Nanobody variants against an Erwiniaceae peptidase

The binder, a nanobody, covers a patch of strands and adjoining loops on a peptidase from Erwiniaceae. The strands display aromatic and aliphatic side chains, with charged and polar residues among and around them. Structures and binding outcomes alike are computed predictions, and none comes from an assay.

Target sequence: MAFQNPAQNFAEQRLNLGDLVTLSPHSTFLVRSDSSYPEAGIMQGSVLAIDRAITPQHRHIIVAEVEGELVLRRLLINPVSALQELRGDETITLLDESQELPVWGVVAYALTDVAGLGFHHPPDE

Starting binder: QVQLVESGGGLVQPGGSLRLSCAASGFTFSSYAMTWVRQAPGKGPEWIATINLGGGTYYADSTKGRFTISRDNAKNTLYLQMTSLKPEDTALYYCARLSLGYGSGSLFGFRGPGTQVTVSS

Predicted complex (target, then binder):
Amino acid sequence: MAFQNPAQNFAEQRLNLGDLVTLSPHSTFLVRSDSSYPEAGIMQGSVLAIDRAITPQHRHIIVAEVEGELVLRRLLINPVSALQELRGDETITLLDESQELPVWGVVAYALTDVAGLGFHHPPDE
Amino acid sequence: QVQLVESGGGLVQPGGSLRLSCAASGFTFSSYAMTWVRQAPGKGPEWIATINLGGGTYYADSTKGRFTISRDNAKNTLYLQMTSLKPEDTALYYCARLSLGYGSGSLFGFRGPGTQVTVSS
């Protein structure tokens, strides 16, 4: 028997996509991707939730600092630390093990507008 | 074609105030988070403040409480209100559209040429 929560029987309940995920509002940047990175599940126009408080782990998609620029990479830390490009030949660049990982933030989620409806800032009222 | 043009810099005394503007064109301004970054001579770039999609604002510790980021989507303009300015705030200030663009995929790939702020000691 599939008895629903009685409060959910009212047709006027608002769907809130944010209830599906945990975002830290003090550490998360919402950034548009101008390019597609299909192997990372990121499409042109996606909104990326980049969280600066997440501890980077092996194979996370990250925003890395490379030669003074903040760029997308896959972090590899097993068996050695490296950055992997997300397009083209997916070149792997080894990192100096004596230095901190050059991670600015971790890409936690990508929201993709598959119907082409667009994203917008809702009105205050 | 994306253009960002900063203005409002200048020479100001310590303790003074200044309002920077960034005029945006060539893209849907309201669809992007916007950021101010500064670069002092001989130093690397320093993130100052971001106004996120949805309106949330975030500040670097060095400027928290003294600087306020805001935007006017109807005028396609980003602002930085600076108060209690110190000599260490002397830098080139530029705005950037936060996006991961083509080429190297740089987060700050679309930025303006900057406006100079000089705080005389």
């Amino acid at each position: 028997m599939a008895f629903q929560n009685p409060a959910q029987n009212f047709a006027e309940q608002r769907l809130n996509l944010g209830d599906l995920v945990t975002l830290s509002p003090h550490s998360t940047f919402l950034v548009r991707s101008d390019s597609s990175y299909p192997e990372a599940g990121i499409m042109q126009g996606s909104v990326l939730a980049i969280d600066r408080a997440i501890t980077p782990q092996h194979r996370h998609i990250i925003v890395a600092e490379v030669e003074g620029e903040l760029v997308l990479r896959r972090l590899l830390i097993n068996p050695v630390s490296a950055l992997q490009e997300l397009r083209g030949d997916e070149t792997i660049t080894l990192l100096d093990e004596s230095q901190e990982l050059p991670v600015w933030g971790v890409v936690a989620y990508a929201l993709t507008d598959v119907a082409g409806l667009g994203f917008h800032h809702p009105p205050d009222e | 074609q994306v253009q960002l043009v900063e203005s409002g810099g200048g020479l100001v005394q310590p303790g003074g105030s200044l309002r920077l503007s960034c005029a945006a064109s060539g893209f849907t301004f309201s669809s992007y988070a916007m950021t101010w970054v500064r670069q002092a001579p001989g130093k690397g770039p320093e993130w100052i403040a971001t106004i996120n999609l949805g309106g949330g604002t975030y500040y670097a510790d060095s400027t928290k409480g003294r600087f306020t980021i805001s935007r006017d989507n109807a005028k396609n303009t980003l602002y930085l209100q600076m108060t209690s300015l110190k000599p260490e705030d002397t830098a080139l200030y530029y705005c950037a559209r936060l996006s991961l663009g083509y080429g190297s995929g740089s987060l700050f790939g679309f930025r303006g040429p900057g406006t100079q702020v000089t705080v005389s000691s």

Residues are numbered sequentially along each chain, without an antibody numbering scheme. At the start, the binder's CDR2 lies along target P25 to L30, while CDR3 pairs its backbone with target R32, D34 and L70.

Predicted affinity following L53Q turns out lower, and the starting design stays. In CDR2, L53 rests against target L30 and V47. The glutamine variant cannot be placed reliably on the target, so the loss of that hydrophobic contact is only a possible explanation in this background.

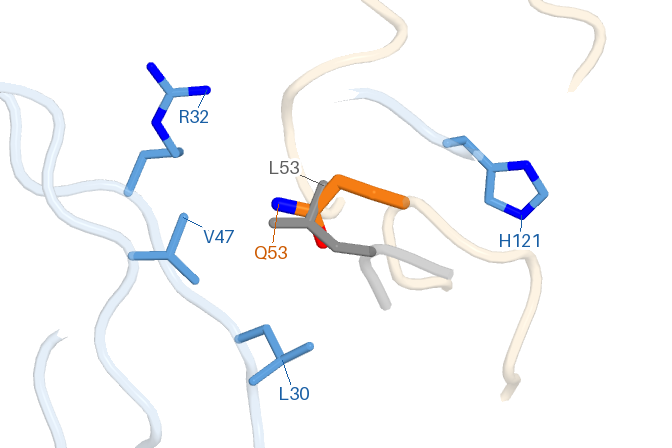
L53Q is overlaid on the starting pose near target L30, R32, V47 and H121, with the old side chain gray, the new one orange and target residues blue. Throughout, dashed lines are the polar contacts of just the one model drawn; the text counts only contacts that most of the models share.

Adding G105D to the binder should make binding tighter, and it is carried forward. The CDR3 glycine only grazes target Y37 and L70 to L72. Aspartate forms a salt bridge with target R73 and a main-chain hydrogen bond with target L72, while neighboring binder S104 gains bonds to target S35 and Y37. This anchoring apparently outweighs the loss of polar links to target D34 and L30.

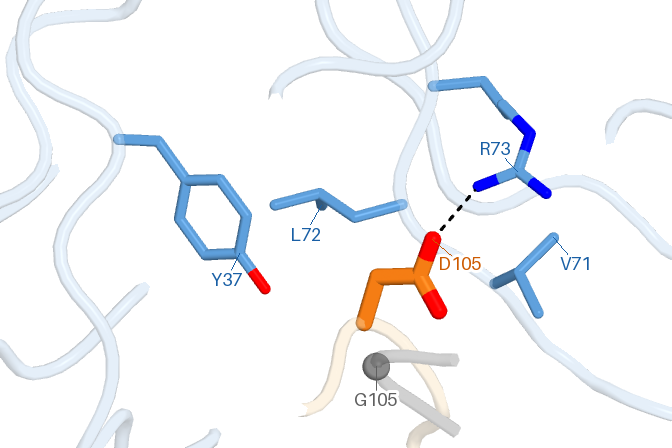
G105D is shown with target Y37, V71, L72 and R73.

Think of N52V as a predicted downgrade to binding. In CDR2, N52 hydrogen-bonds to the backbone of target T28 and leans on target F29. Valine has no polar side-chain group to replace the amide and holds no lasting contact, which probably explains the decline. Asparagine stays.

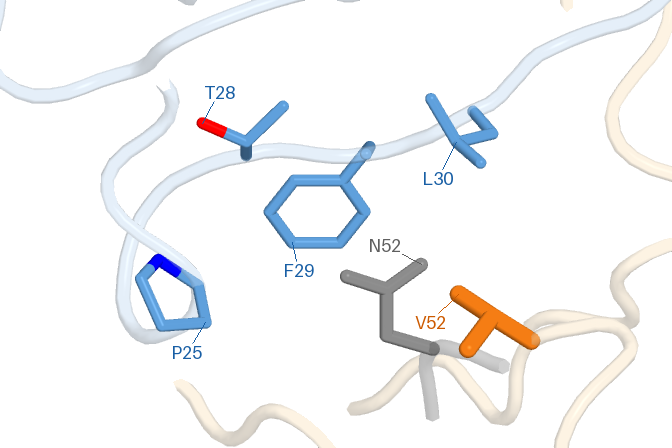
N52V is shown with target P25, T28, F29 and L30.

The Y58A form of the binder is modelled to grip the target more tightly and becomes the best design so far. The CDR2 tyrosine hydrogen-bonds to the target backbone from P25 to S27. Alanine gives up those bonds and sits against target F29 and R52, suggesting that a small side chain lets this edge of the binder settle more comfortably.

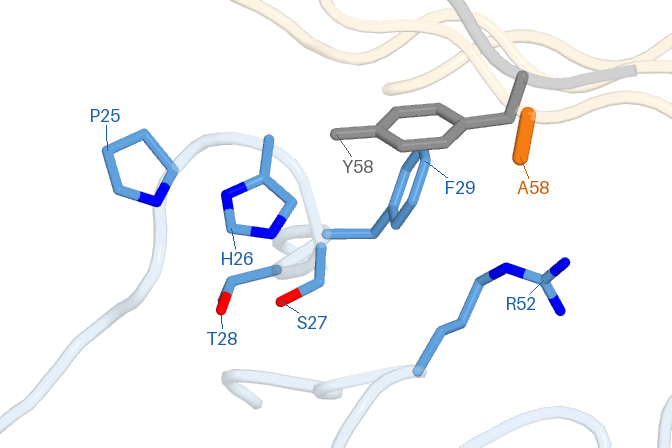
Y58A is shown with target P25 through F29 and R52.

Incorporating T28G is not expected to alter affinity appreciably, and it is not kept. The binder's T28, in CDR1, only brushes target H121 and D124 in this design, and glycine makes no stable contact. There seems to be little to lose.

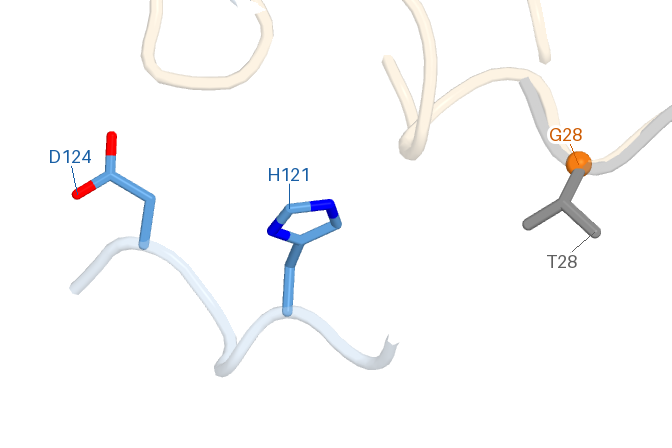
Binder T28G is shown with target H121 and D124.

Computed affinity following N52F turns out far lower, so asparagine again stays. The ring reaches target F29 and W104 but cannot reproduce the amide's hydrogen bonds to the backbone of target T28 and L30. Binder T50 and A58 also lose their packing. Although CDR3 gains some contacts, the bulkier residue probably unseats CDR2.

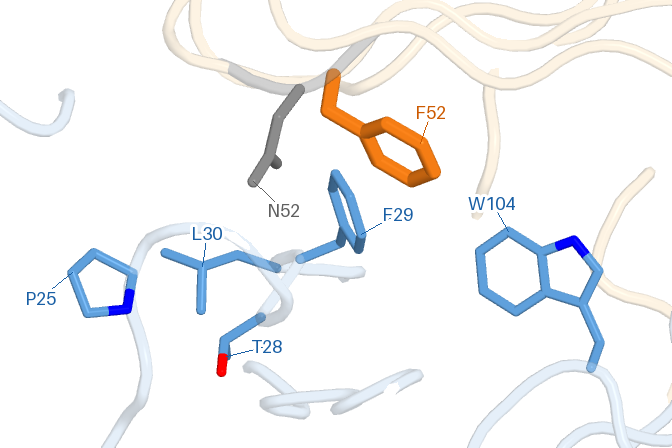
N52F is shown with target P25, T28, F29, L30 and W104.

Adding S99D should leave binding much as it is, and serine is retained. This CDR3 residue has only glancing contact with target V31 and R32. Aspartate lies against target R32 but also brings a negative charge near target D34, so attraction and repulsion may cancel.

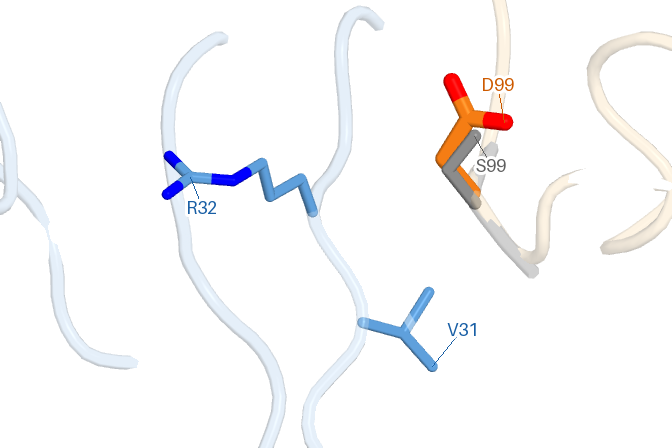
S99D is shown with target V31 and R32.

Think of L100Q as a step down in predicted binding. Both residues keep the CDR3 backbone paired with target R32 and D34, and both touch target S33. Glutamine adds hydrogen bonds around target S33 to S35 and Y37, while binder S104 loses its bond to that tyrosine. The new bonds may not repay the cost of stripping water from an amide. Leucine stays.

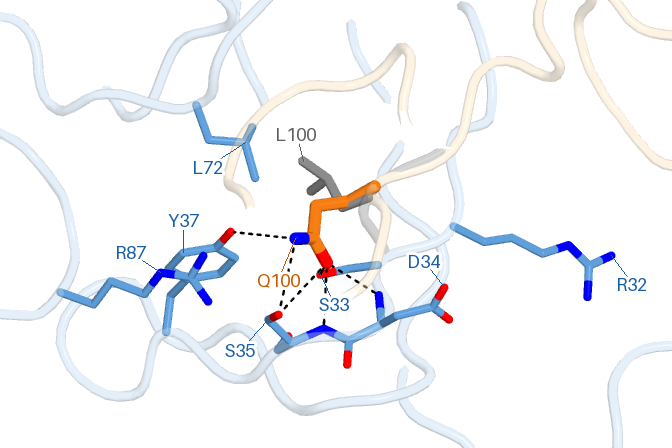
L100Q is shown with target R32 through S35, Y37 and L72.

The L53Q form of the binder, now built on G105D+Y58A, is predicted to grip more tightly and is carried forward. Here leucine rests only on target L30. Glutamine preserves that contact and adds a hydrogen bond to the same residue's backbone, while binder N52 gains one to the backbone of target P25. The same substitution fares worse in the starting design, so the intervening changes may position CDR2 to use the amide.

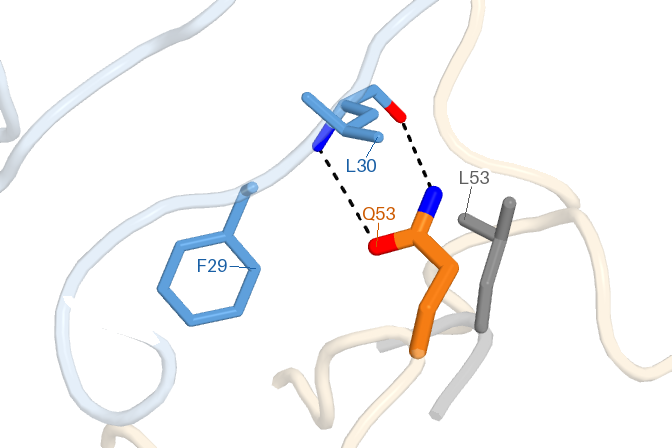
L53Q is shown with target F29 and L30.

Incorporating L98F is expected to boost affinity, and it joins the best design so far. In CDR3, L98 contacts target V31 alone, whereas phenylalanine spans target F29, V31, L70 and W104. The larger ring plausibly fills a hydrophobic patch across the strands that leucine leaves partly uncovered.

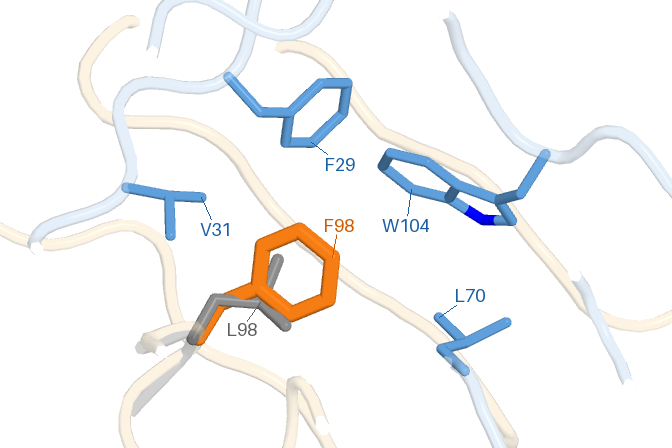
L98F is shown with target F29, V31, L70 and W104.

Predicted affinity following G56S turns out essentially unchanged, and glycine stays. This CDR2 position skims target H26 and F29. Serine settles against target H26 and hydrogen-bonds to the backbone of target P25. The contacts do not explain why this brings no gain.

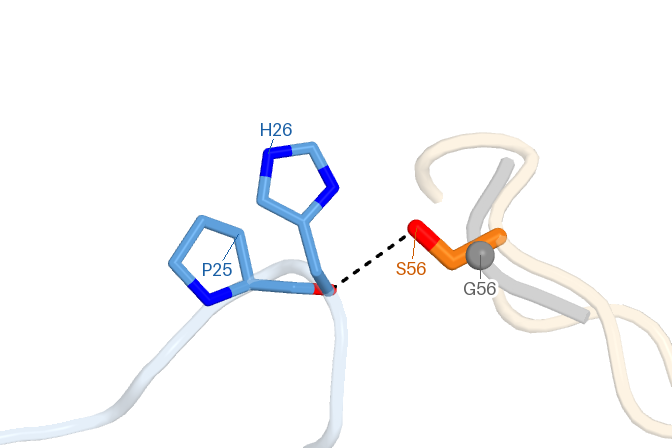
G56S is shown with target P25 and H26.

Adding Y32R should make little difference to binding, and it is set aside. The CDR1 tyrosine hardly reaches the target's own R32. Arginine makes fuller contact but puts positive charges side by side, which may offset the benefit.

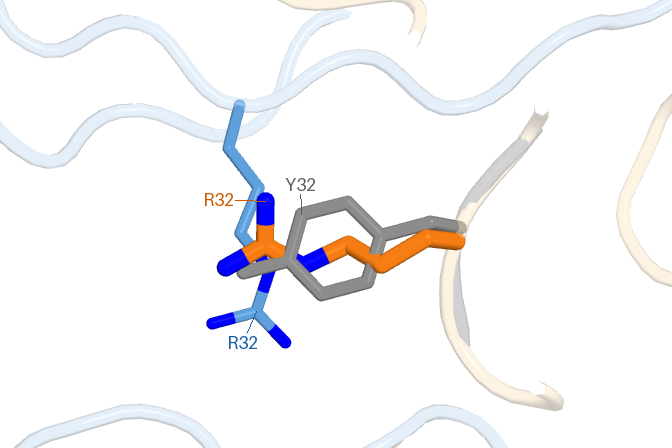
Binder Y32R is shown with target R32.

Think of S31Q as roughly neutral for predicted binding. Either residue at this CDR1 position lies against target H121, and glutamine adds a hydrogen bond to target R32. A bond between such flexible side chains may be worth little in competition with water. Serine is retained.

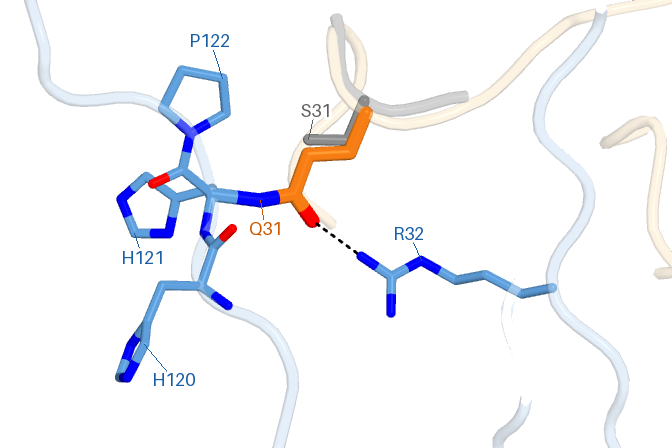
S31Q is shown with target R32, H120, H121 and P122.

The L100F form of the binder is modelled to hold the target less tightly, so leucine stays. Phenylalanine keeps the backbone pairing and leucine's contacts with target V31, S33 and L72, and extends to target L48. However, binder Q53, F98 and L107 lose packing against target L30, F29 and V71, respectively. The ring seems to fit at the expense of the surrounding interface.

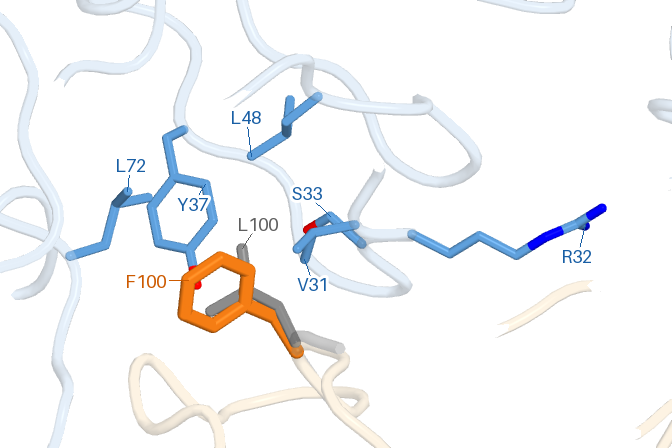
L100F is shown with target V31, R32, S33, Y37, L48 and L72.

Incorporating A58Y is predicted to reduce affinity sharply, and alanine is kept. By now A58 nestles against target R52 and W104. The restored tyrosine bonds to the backbone of target H26 and touches target F29 and R52, but gives up target W104. As with Y58A, the likely reading is that a close fit matters more here than a hydrogen bond.

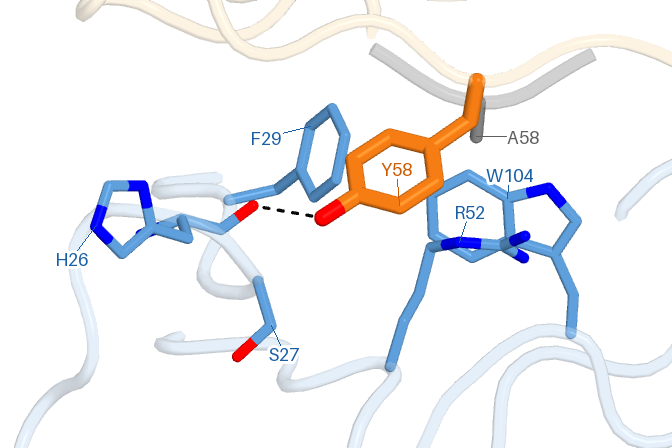
A58Y is shown with target H26, S27, F29, R52 and W104.

The best design overall is L53Q+Y58A+L98F+G105D. Its predicted binding is far better than that of the starting design, and its interface is modelled with confidence.

Final binder: QVQLVESGGGLVQPGGSLRLSCAASGFTFSSYAMTWVRQAPGKGPEWIATINQGGGTAYADSTKGRFTISRDNAKNTLYLQMTSLKPEDTALYYCARFSLGYGSDSLFGFRGPGTQVTVSS

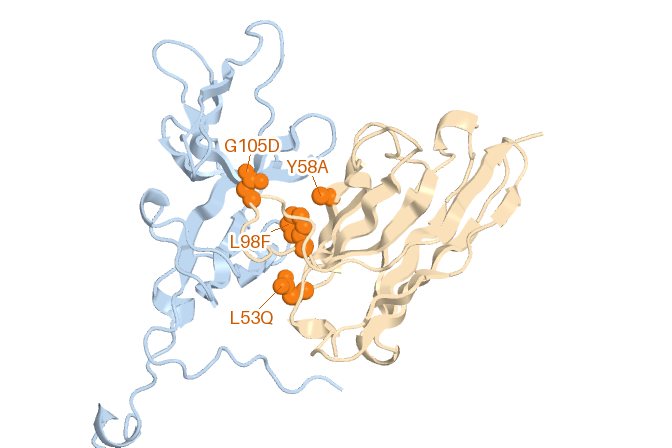
The final complex shows the target in pale blue and the binder in pale orange, with side chains that differ from the start as orange spheres.

The predictions favor a binder that covers the hydrophobic patch of target F29, V31, L70 and W104 and hydrogen-bonds to the backbone around it. In CDR3, that means an aromatic F98 over the patch, with L100 and L107 combining aliphatic packing and backbone pairing, and an acidic D105 facing target R73. In CDR2, they favor a small A58 and amides at N52 and Q53 that reach the target backbone, though Q53 helps only in the background carrying G105D+Y58A.

The substitutions tried at binder positions 28, 31, 32, 56 and 99 offer no clear predicted gain. The ones to avoid are hydrophobic replacements for N52, tyrosine at 58, and glutamine or phenylalanine at 100, even where the model shows them making new contacts.